Designing a Minibinder for Arsenate Reductase

The surface our binder covers is a patch of helices and loops where charged side chains surround a few hydrophobic ones. It belongs to arsenate reductase (glutaredoxin) from Nitrospiraceae.

Target sequence: MADIVIYHKPTCSTCRQVIKLVEESGQSFIAINYYEKTFSKSTLKGLLKKAGLKSSDIIRKKEEIYKRLNLQDSQFTDDELLDILLKHPDLIQRPLVQKGEQAILARPPESVTKIL

Our 70-residue starting minibinder: QPYSKAEQIALLLSVIGNSKTSDAEKERKLKRLLEKARSARKGAEGAPRREYRSLERQISRALRKVRARQ

This is the structural model for those sequences.
């Protein structure tokens, strides 16, 4: 059983940097490509709870769909935003890293050391 | 181009329909969405008003399907 779970996109440079930091720590880990093994609602909701984050805190703001969401004028609840993220993985900011009951959005990459 | 209110409603309808949540939760969400569409139609004229009526029909259809499964 791996101590650390890294939810990543393989082509993401931040994700590669975080994986390197976790490797250098010597701790066991697995990396899950969340485009291939998509999040269940319970998994993503659990990660956010452990990280102390809302759905809006992990939305990638450079994506065209984020610009179209117009969150300032929208009436989306946090649960609705979560459902939108689950349907549109490109919106999900990465990497999300879990160690036991702790989780973090590792941006910048070195922030992952806070839970190692 | 920001999503119009009609496009936001359409997005939520698609998201609810594809979710893995219970039919009871889907019903609650679809009722709320139908209310949003009805409210938007009351303030609309012309093409936007027709668009909201179309969304109301789509949401009502989804609601009937969810209710039939319960």
């Amino acid at each position: 059983m791996a101590d650390i779970v890294i939810y990543h996109k393989p082509t993401c440079s931040t994700c590669r940097q975080v994986i390197k930091l976790v490797e250098e720590s010597g701790q066991s880990f697995i990396a899950i490509n969340y485009y291939e093994k998509t999040f269940s609602k319970s998994t993503l909701k659990g990660l956010l709870k452990k990280a102390g984050l809302k759905s809006s805190d992990i939305i990638r703001k450079k994506e065209e769909i984020y610009k179209r969401l117009n969150l300032q004028d929208s009436q989306f609840t946090d649960d609705e935003l979560l459902d939108i993220l689950l349907k549109h993985p490109d919106l999900i900011q990465r990497p999300l890293v879990q160690k036991g009951e702790q989780a973090i959005l590792a941006r910048p990459p070195e922030s992952v050391t806070k839970i190692l | 181009q920001p999503y119009s209110k009609a496009e936001q409603i359409a997005l939520l309808l698609s998201v609810i329909g594809n979710s893995k949540t219970s039919d009871a939760e889907k019903e609650r969400k679809l009722k709320r969405l139908l209310e949003k569409a009805r409210s938007a139609r009351k303030g609309a004229e012309g093409a936007p008003r027709r668009e909201y009526r179309s969304l109301e029909r789509q949401i009502s259809r989804a609601l009937r399907k969810v209710r039939a499964r319960q």

All structures and binding effects here are computed, so experiments might show something different. Mutations are always in the binder, and each variant is built on and compared with the working design, the best so far. The start has no reliable placement on the target, so its residues have no contacts we can trust.

Problem: Y3F removes the hydroxyl from Tyr3, in the binder's opening loop. Claim: this variant binds better. Agree or disagree?

Solution: Disagree; predicted binding is about equal. Placement stays uncertain, and we keep tyrosine.

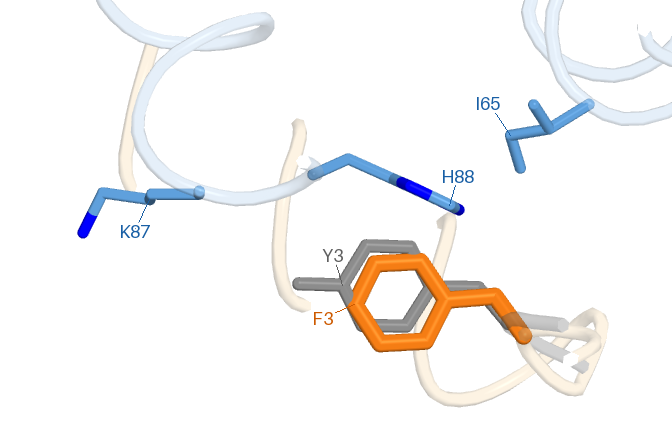
Y3F in an overlay with target Ile65, Lys87 and His88, the old side chain gray, the new orange and target residues blue. These views use one predicted model apiece and draw its polar contacts as dashes; the text counts only contacts that most of the models share.

Problem: Assume L12Q puts a polar amide in place of leucine in the binder's first helix. Is binding predicted to drop?

Solution: Yes, it is predicted to drop. Losing hydrophobic surface may matter, though no dependable contacts confirm this.

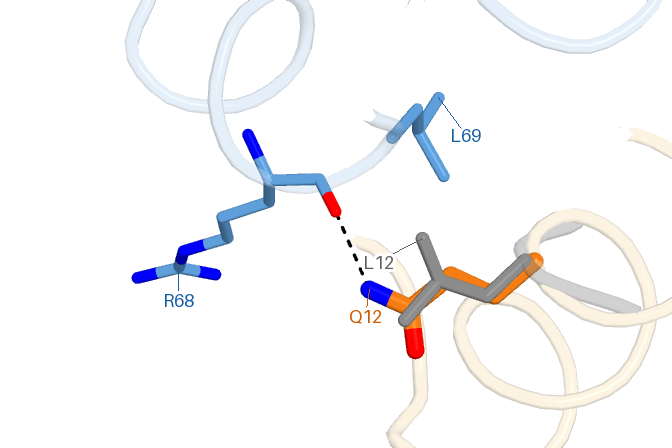
L12Q in an overlay with target Arg68 and Leu69.

Problem: How does a variant with L11I in the first helix and R32K in the second compare in affinity?

Solution: It falls short in the prediction. Both mutations are conservative, and the uncertain placement explains neither.

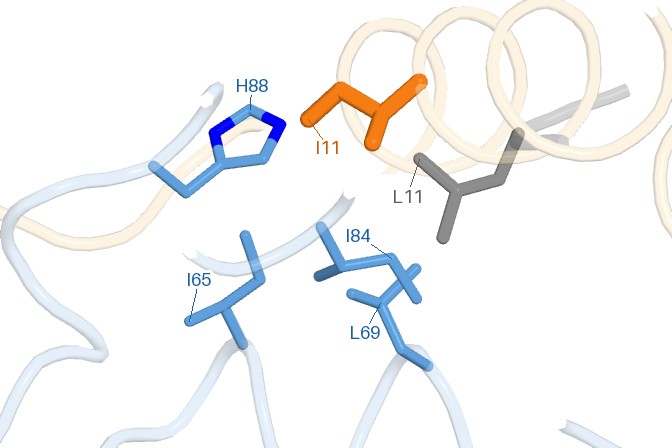
L11I with target Ile65, Leu69, Ile84 and His88.

Problem: Gain, loss or no change from L11I with K29P, in the second helix?

Solution: A predicted loss. Proline can disrupt a helix, but we cannot separate its effect from isoleucine's.

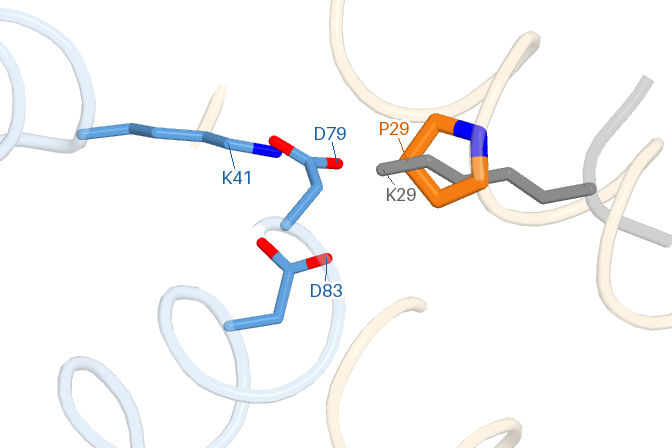
K29P with target Lys41, Asp79 and Asp83.

Problem: Y3E makes the loop position acidic, while R32Y trades a positive charge for a ring. Claim: binding improves. Agree or disagree?

Solution: Disagree; predicted binding is worse. Either mutation could be responsible.

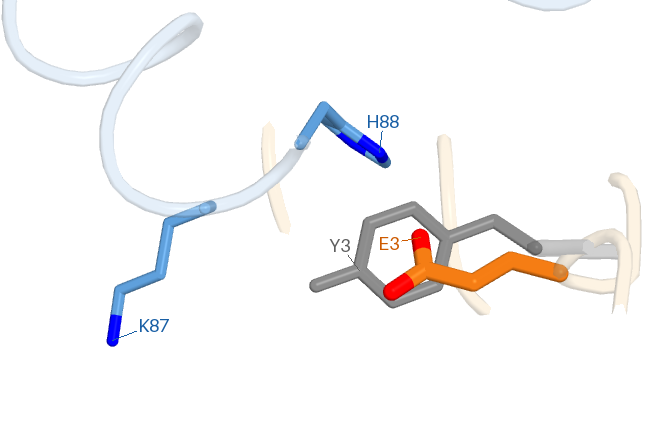
Y3E in an overlay with target Lys87 and His88.

Problem: Assume P2N replaces the opening loop's proline and R32A shortens the arginine. Is binding predicted to drop?

Solution: Yes, a drop is predicted. Every Arg32 replacement so far has fared worse, but always alongside another mutation.

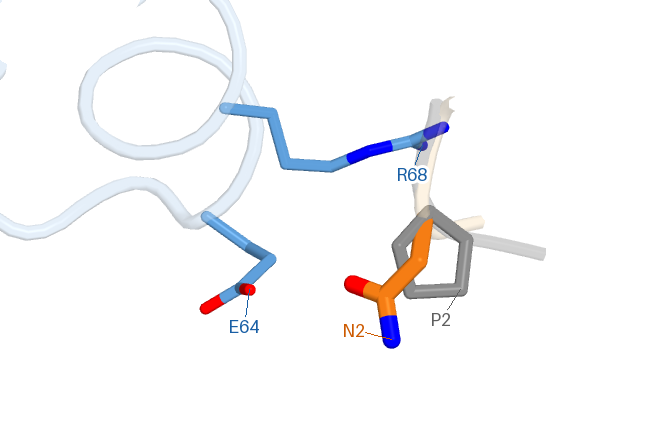
P2N in an overlay with target Glu64 and Arg68.

Problem: How does Y3F combined with L11I compare with the working design?

Solution: Its predicted affinity falls short. Since Y3F alone was about neutral, suspicion falls on isoleucine, whose branching near the backbone suits helices less well.

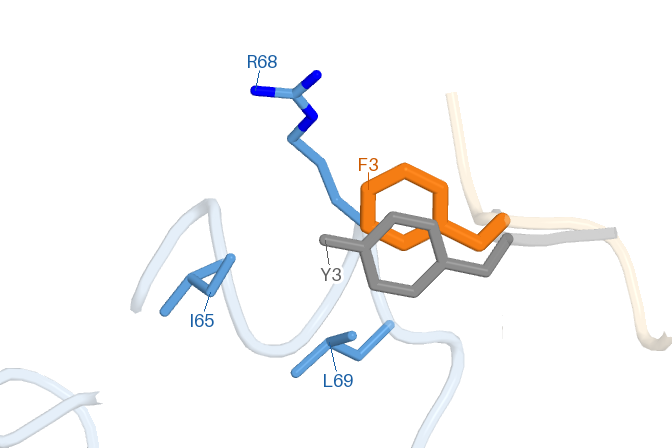
Y3F with target Ile65, Arg68 and Leu69.

Problem: Gain, loss or no change from L12A, which trims leucine to a methyl group?

Solution: A predicted loss. Together with L12Q, this suggests that position 12 needs nonpolar bulk.

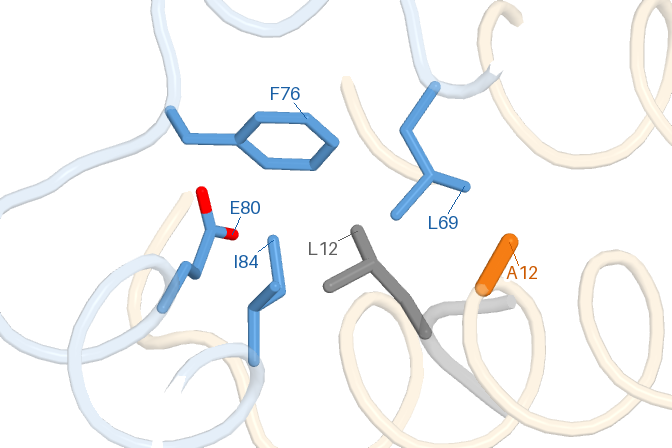
L12A with target Leu69, Phe76, Glu80 and Ile84.

Problem: S14Y swaps a small serine in the first helix for a large aromatic. Claim: this binds better. Agree or disagree?

Solution: Disagree; it is predicted to bind worse. With placement still unsettled, the reason is unclear.

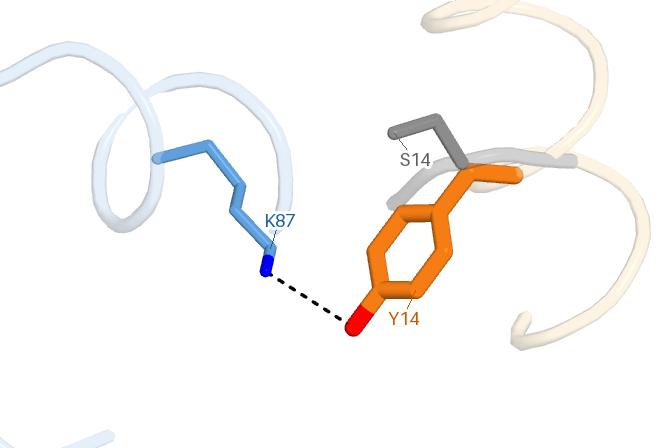
S14Y with target Lys87.

Problem: Assume Y3Q and L12H bring polar side chains to both positions. Is binding predicted to drop?

Solution: Yes, it is expected to drop. Both give up hydrophobic character, though their shares are unknown.

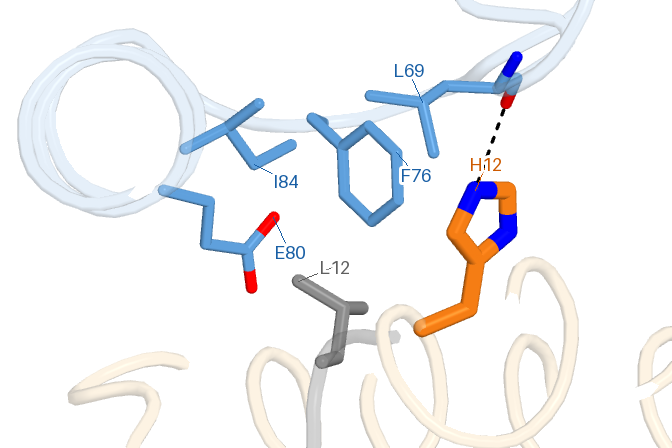
L12H with target Leu69, Phe76, Glu80 and Ile84.

Problem: S19A and T21V remove hydroxyls from the loop between the binder's first two helices. How does this variant compare?

Solution: It outperforms the working design in predicted binding, and both mutations are carried forward. Neither Ala19 nor Val21 touches the target consistently, so contacts do not explain the gain. Perhaps the pair changes how the loop holds the helices.

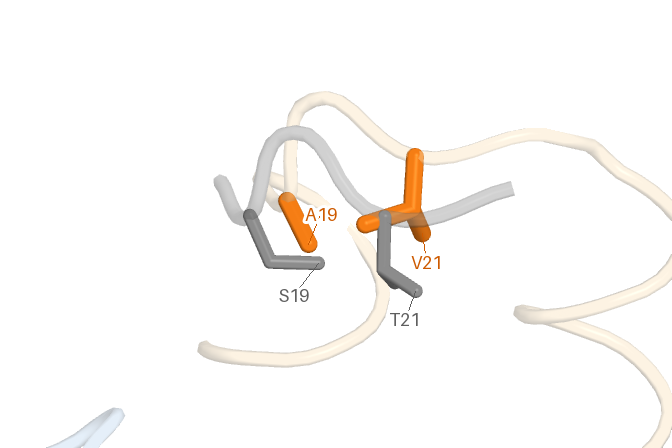
S19A and T21V, with no target residue close enough to draw.

Problem: In the new working design, Tyr3 rests against target Arg68 and Leu69 and makes a backbone-to-backbone hydrogen bond with Arg68. Gain, loss or no change from Y3N?

Solution: A large predicted loss. The binder no longer has a reliable placement. Asparagine can offer the same backbone bond, so the missing ring is the likely cause.

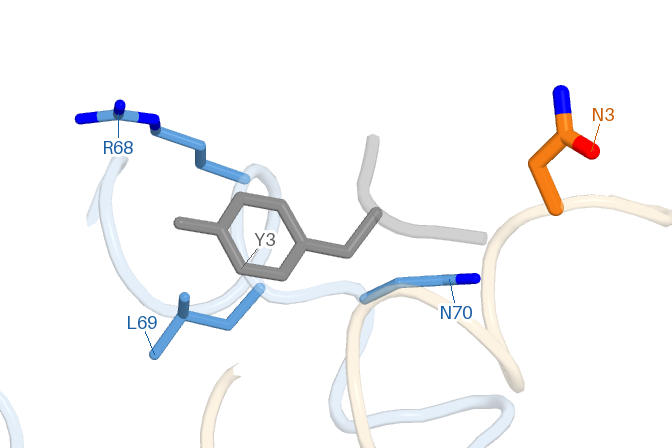
Y3N in an overlay with target Arg68, Leu69 and Asn70.

Problem: Q1G strips the terminal glutamine, which only grazes target Arg68, and Y3R replaces the ring lying against Arg68 and Leu69. Claim: binding improves. Agree or disagree?

Solution: Disagree; predicted binding is far worse, and placement becomes uncertain. Losing the ring and putting a positive charge beside target Arg68 could both hurt, although Q1G may contribute.

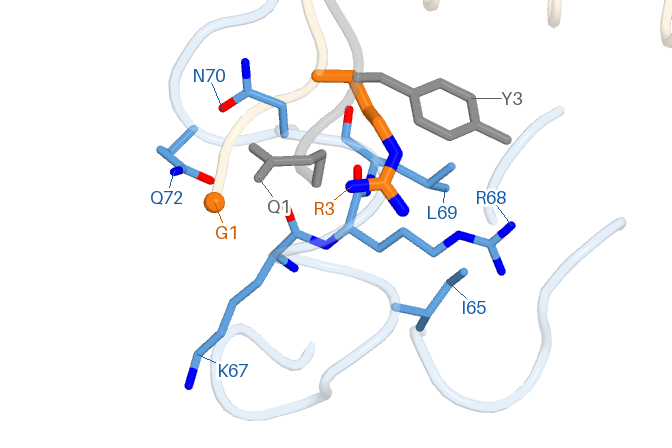
Q1G and Y3R in an overlay with target Lys67, Arg68, Leu69 and Asn70.

Problem: Binder Lys29 forms salt bridges with target Asp79 and Asp83, while lying near the like-charged target Lys41. Assume K29E reverses its charge and Y3N again removes the ring. Is binding predicted to drop?

Solution: Yes, it is predicted to drop sharply, leaving no trustworthy contacts. The aspartates should repel glutamate, but Y3N alone was already very costly, so we learn little about K29E.

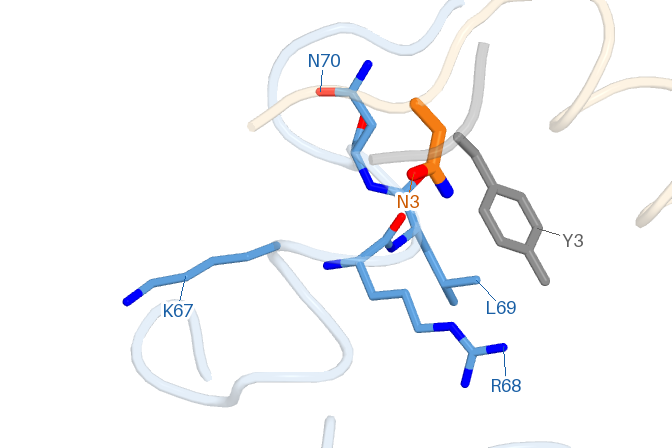
Y3N in an overlay with target Lys67, Arg68, Leu69 and Asn70.

Problem: Binder Leu12 nestles against target Phe76 and Glu80. How does the L12Y variant compare in affinity?

Solution: It far outperforms the working design in the prediction, and we carry it forward. Tyr12 keeps those neighbors, reaches target Asp83 and Ile84, and hydrogen-bonds to Asp83. Tyrosine probably suits this spot because its broad ring covers hydrophobic surface while its hydroxyl meets an acid. Glutamine, alanine and histidine, tried on the starting design, lack that combination of size and reach.

Other contacts shift too. Binder Arg32 now lies against target Glu80 and forms a salt bridge with it. Meanwhile, binder Leu11 loses touch with target Ile84, and binder Glu25 comes near the like-charged target Asp83.

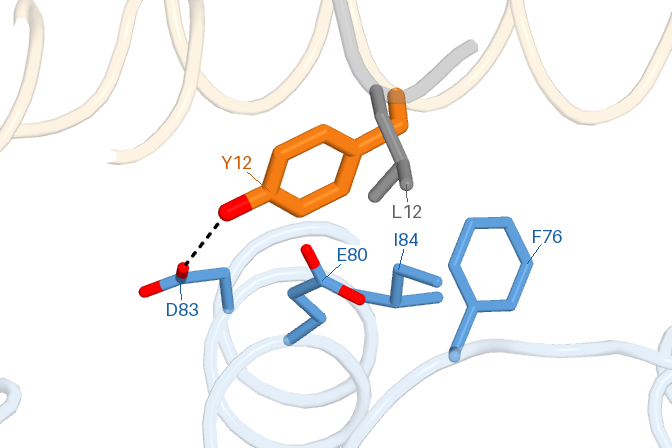
L12Y with target Phe76, Glu80, Asp83 and Ile84.

Problem: Binder Pro2 leans on target Asn70, and binder Lys29 pairs with target Asp79 and Asp83. Gain, loss or no change from P2K with K29L?

Solution: A large predicted loss, with no dependable placement. Leucine cannot form salt bridges and lysine lacks proline's rigidity, so either could be the cause.

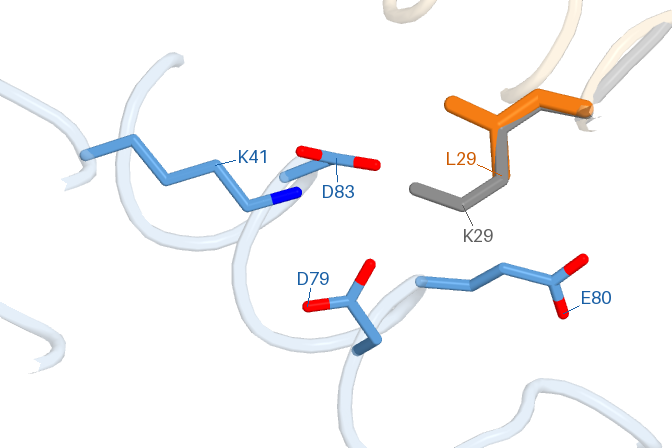
K29L in an overlay with target Lys41, Asp79, Glu80 and Asp83.

Problem: Glu25, in the binder's second helix, forms a salt bridge with target Lys41 but sits near target Asp79 and Asp83. Claim: E25P binds better. Agree or disagree?

Solution: Disagree; predicted binding is far worse. Pro25 makes no lasting contact with the target. Any relief from repulsion seems outweighed by the lost salt bridge, distortion of the helix, or both.

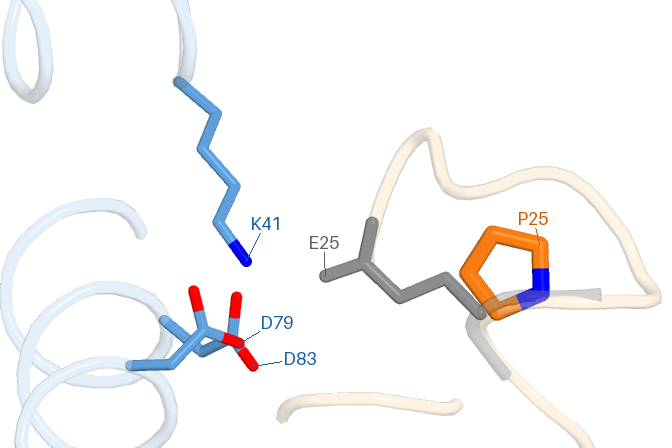
E25P with target Lys41, Asp79 and Asp83.

The best design overall carries L12Y, S19A and T21V. It is predicted to bind far better than the start, with a confidently modelled interface.

Final sequence: QPYSKAEQIALYLSVIGNAKVSDAEKERKLKRLLEKARSARKGAEGAPRREYRSLERQISRALRKVRARQ

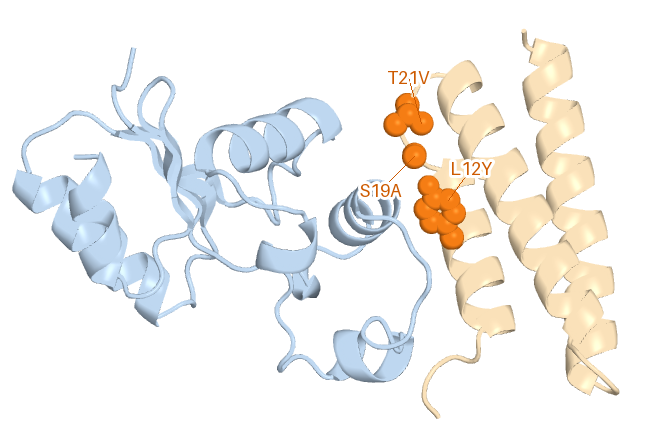
The final complex, with the target pale blue, the binder pale orange and side chains that differ from the start as orange spheres.

What does this target want from a binder? The predictions favor tyrosine at position 12, covering target Phe76 and Ile84 and hydrogen-bonding to Asp83, and an aromatic ring at position 3 against target Arg68 and Leu69. Around these, binder Pro2, Leu11 and Val15 lie against target Asn70, Leu69 and Lys87, respectively, while binder Gln8 hydrogen-bonds to the target backbone at Leu69 and Asn70.

Along the second helix, the modelled interface favors complementary charges: binder Glu25 for target Lys41, binder Lys29 for target Asp79 and Asp83, and binder Arg32 and Lys36 for target Glu80. These pairings are less firmly tested, since Lys29 and Arg32 never changed alone and Lys36 never changed at all. Away from the target, the predictions favor keeping Ala19 and Val21 together. They argue against small or strongly polar replacements at positions 3 and 12, tyrosine at 14, proline in the second helix and, more tentatively, isoleucine at 11.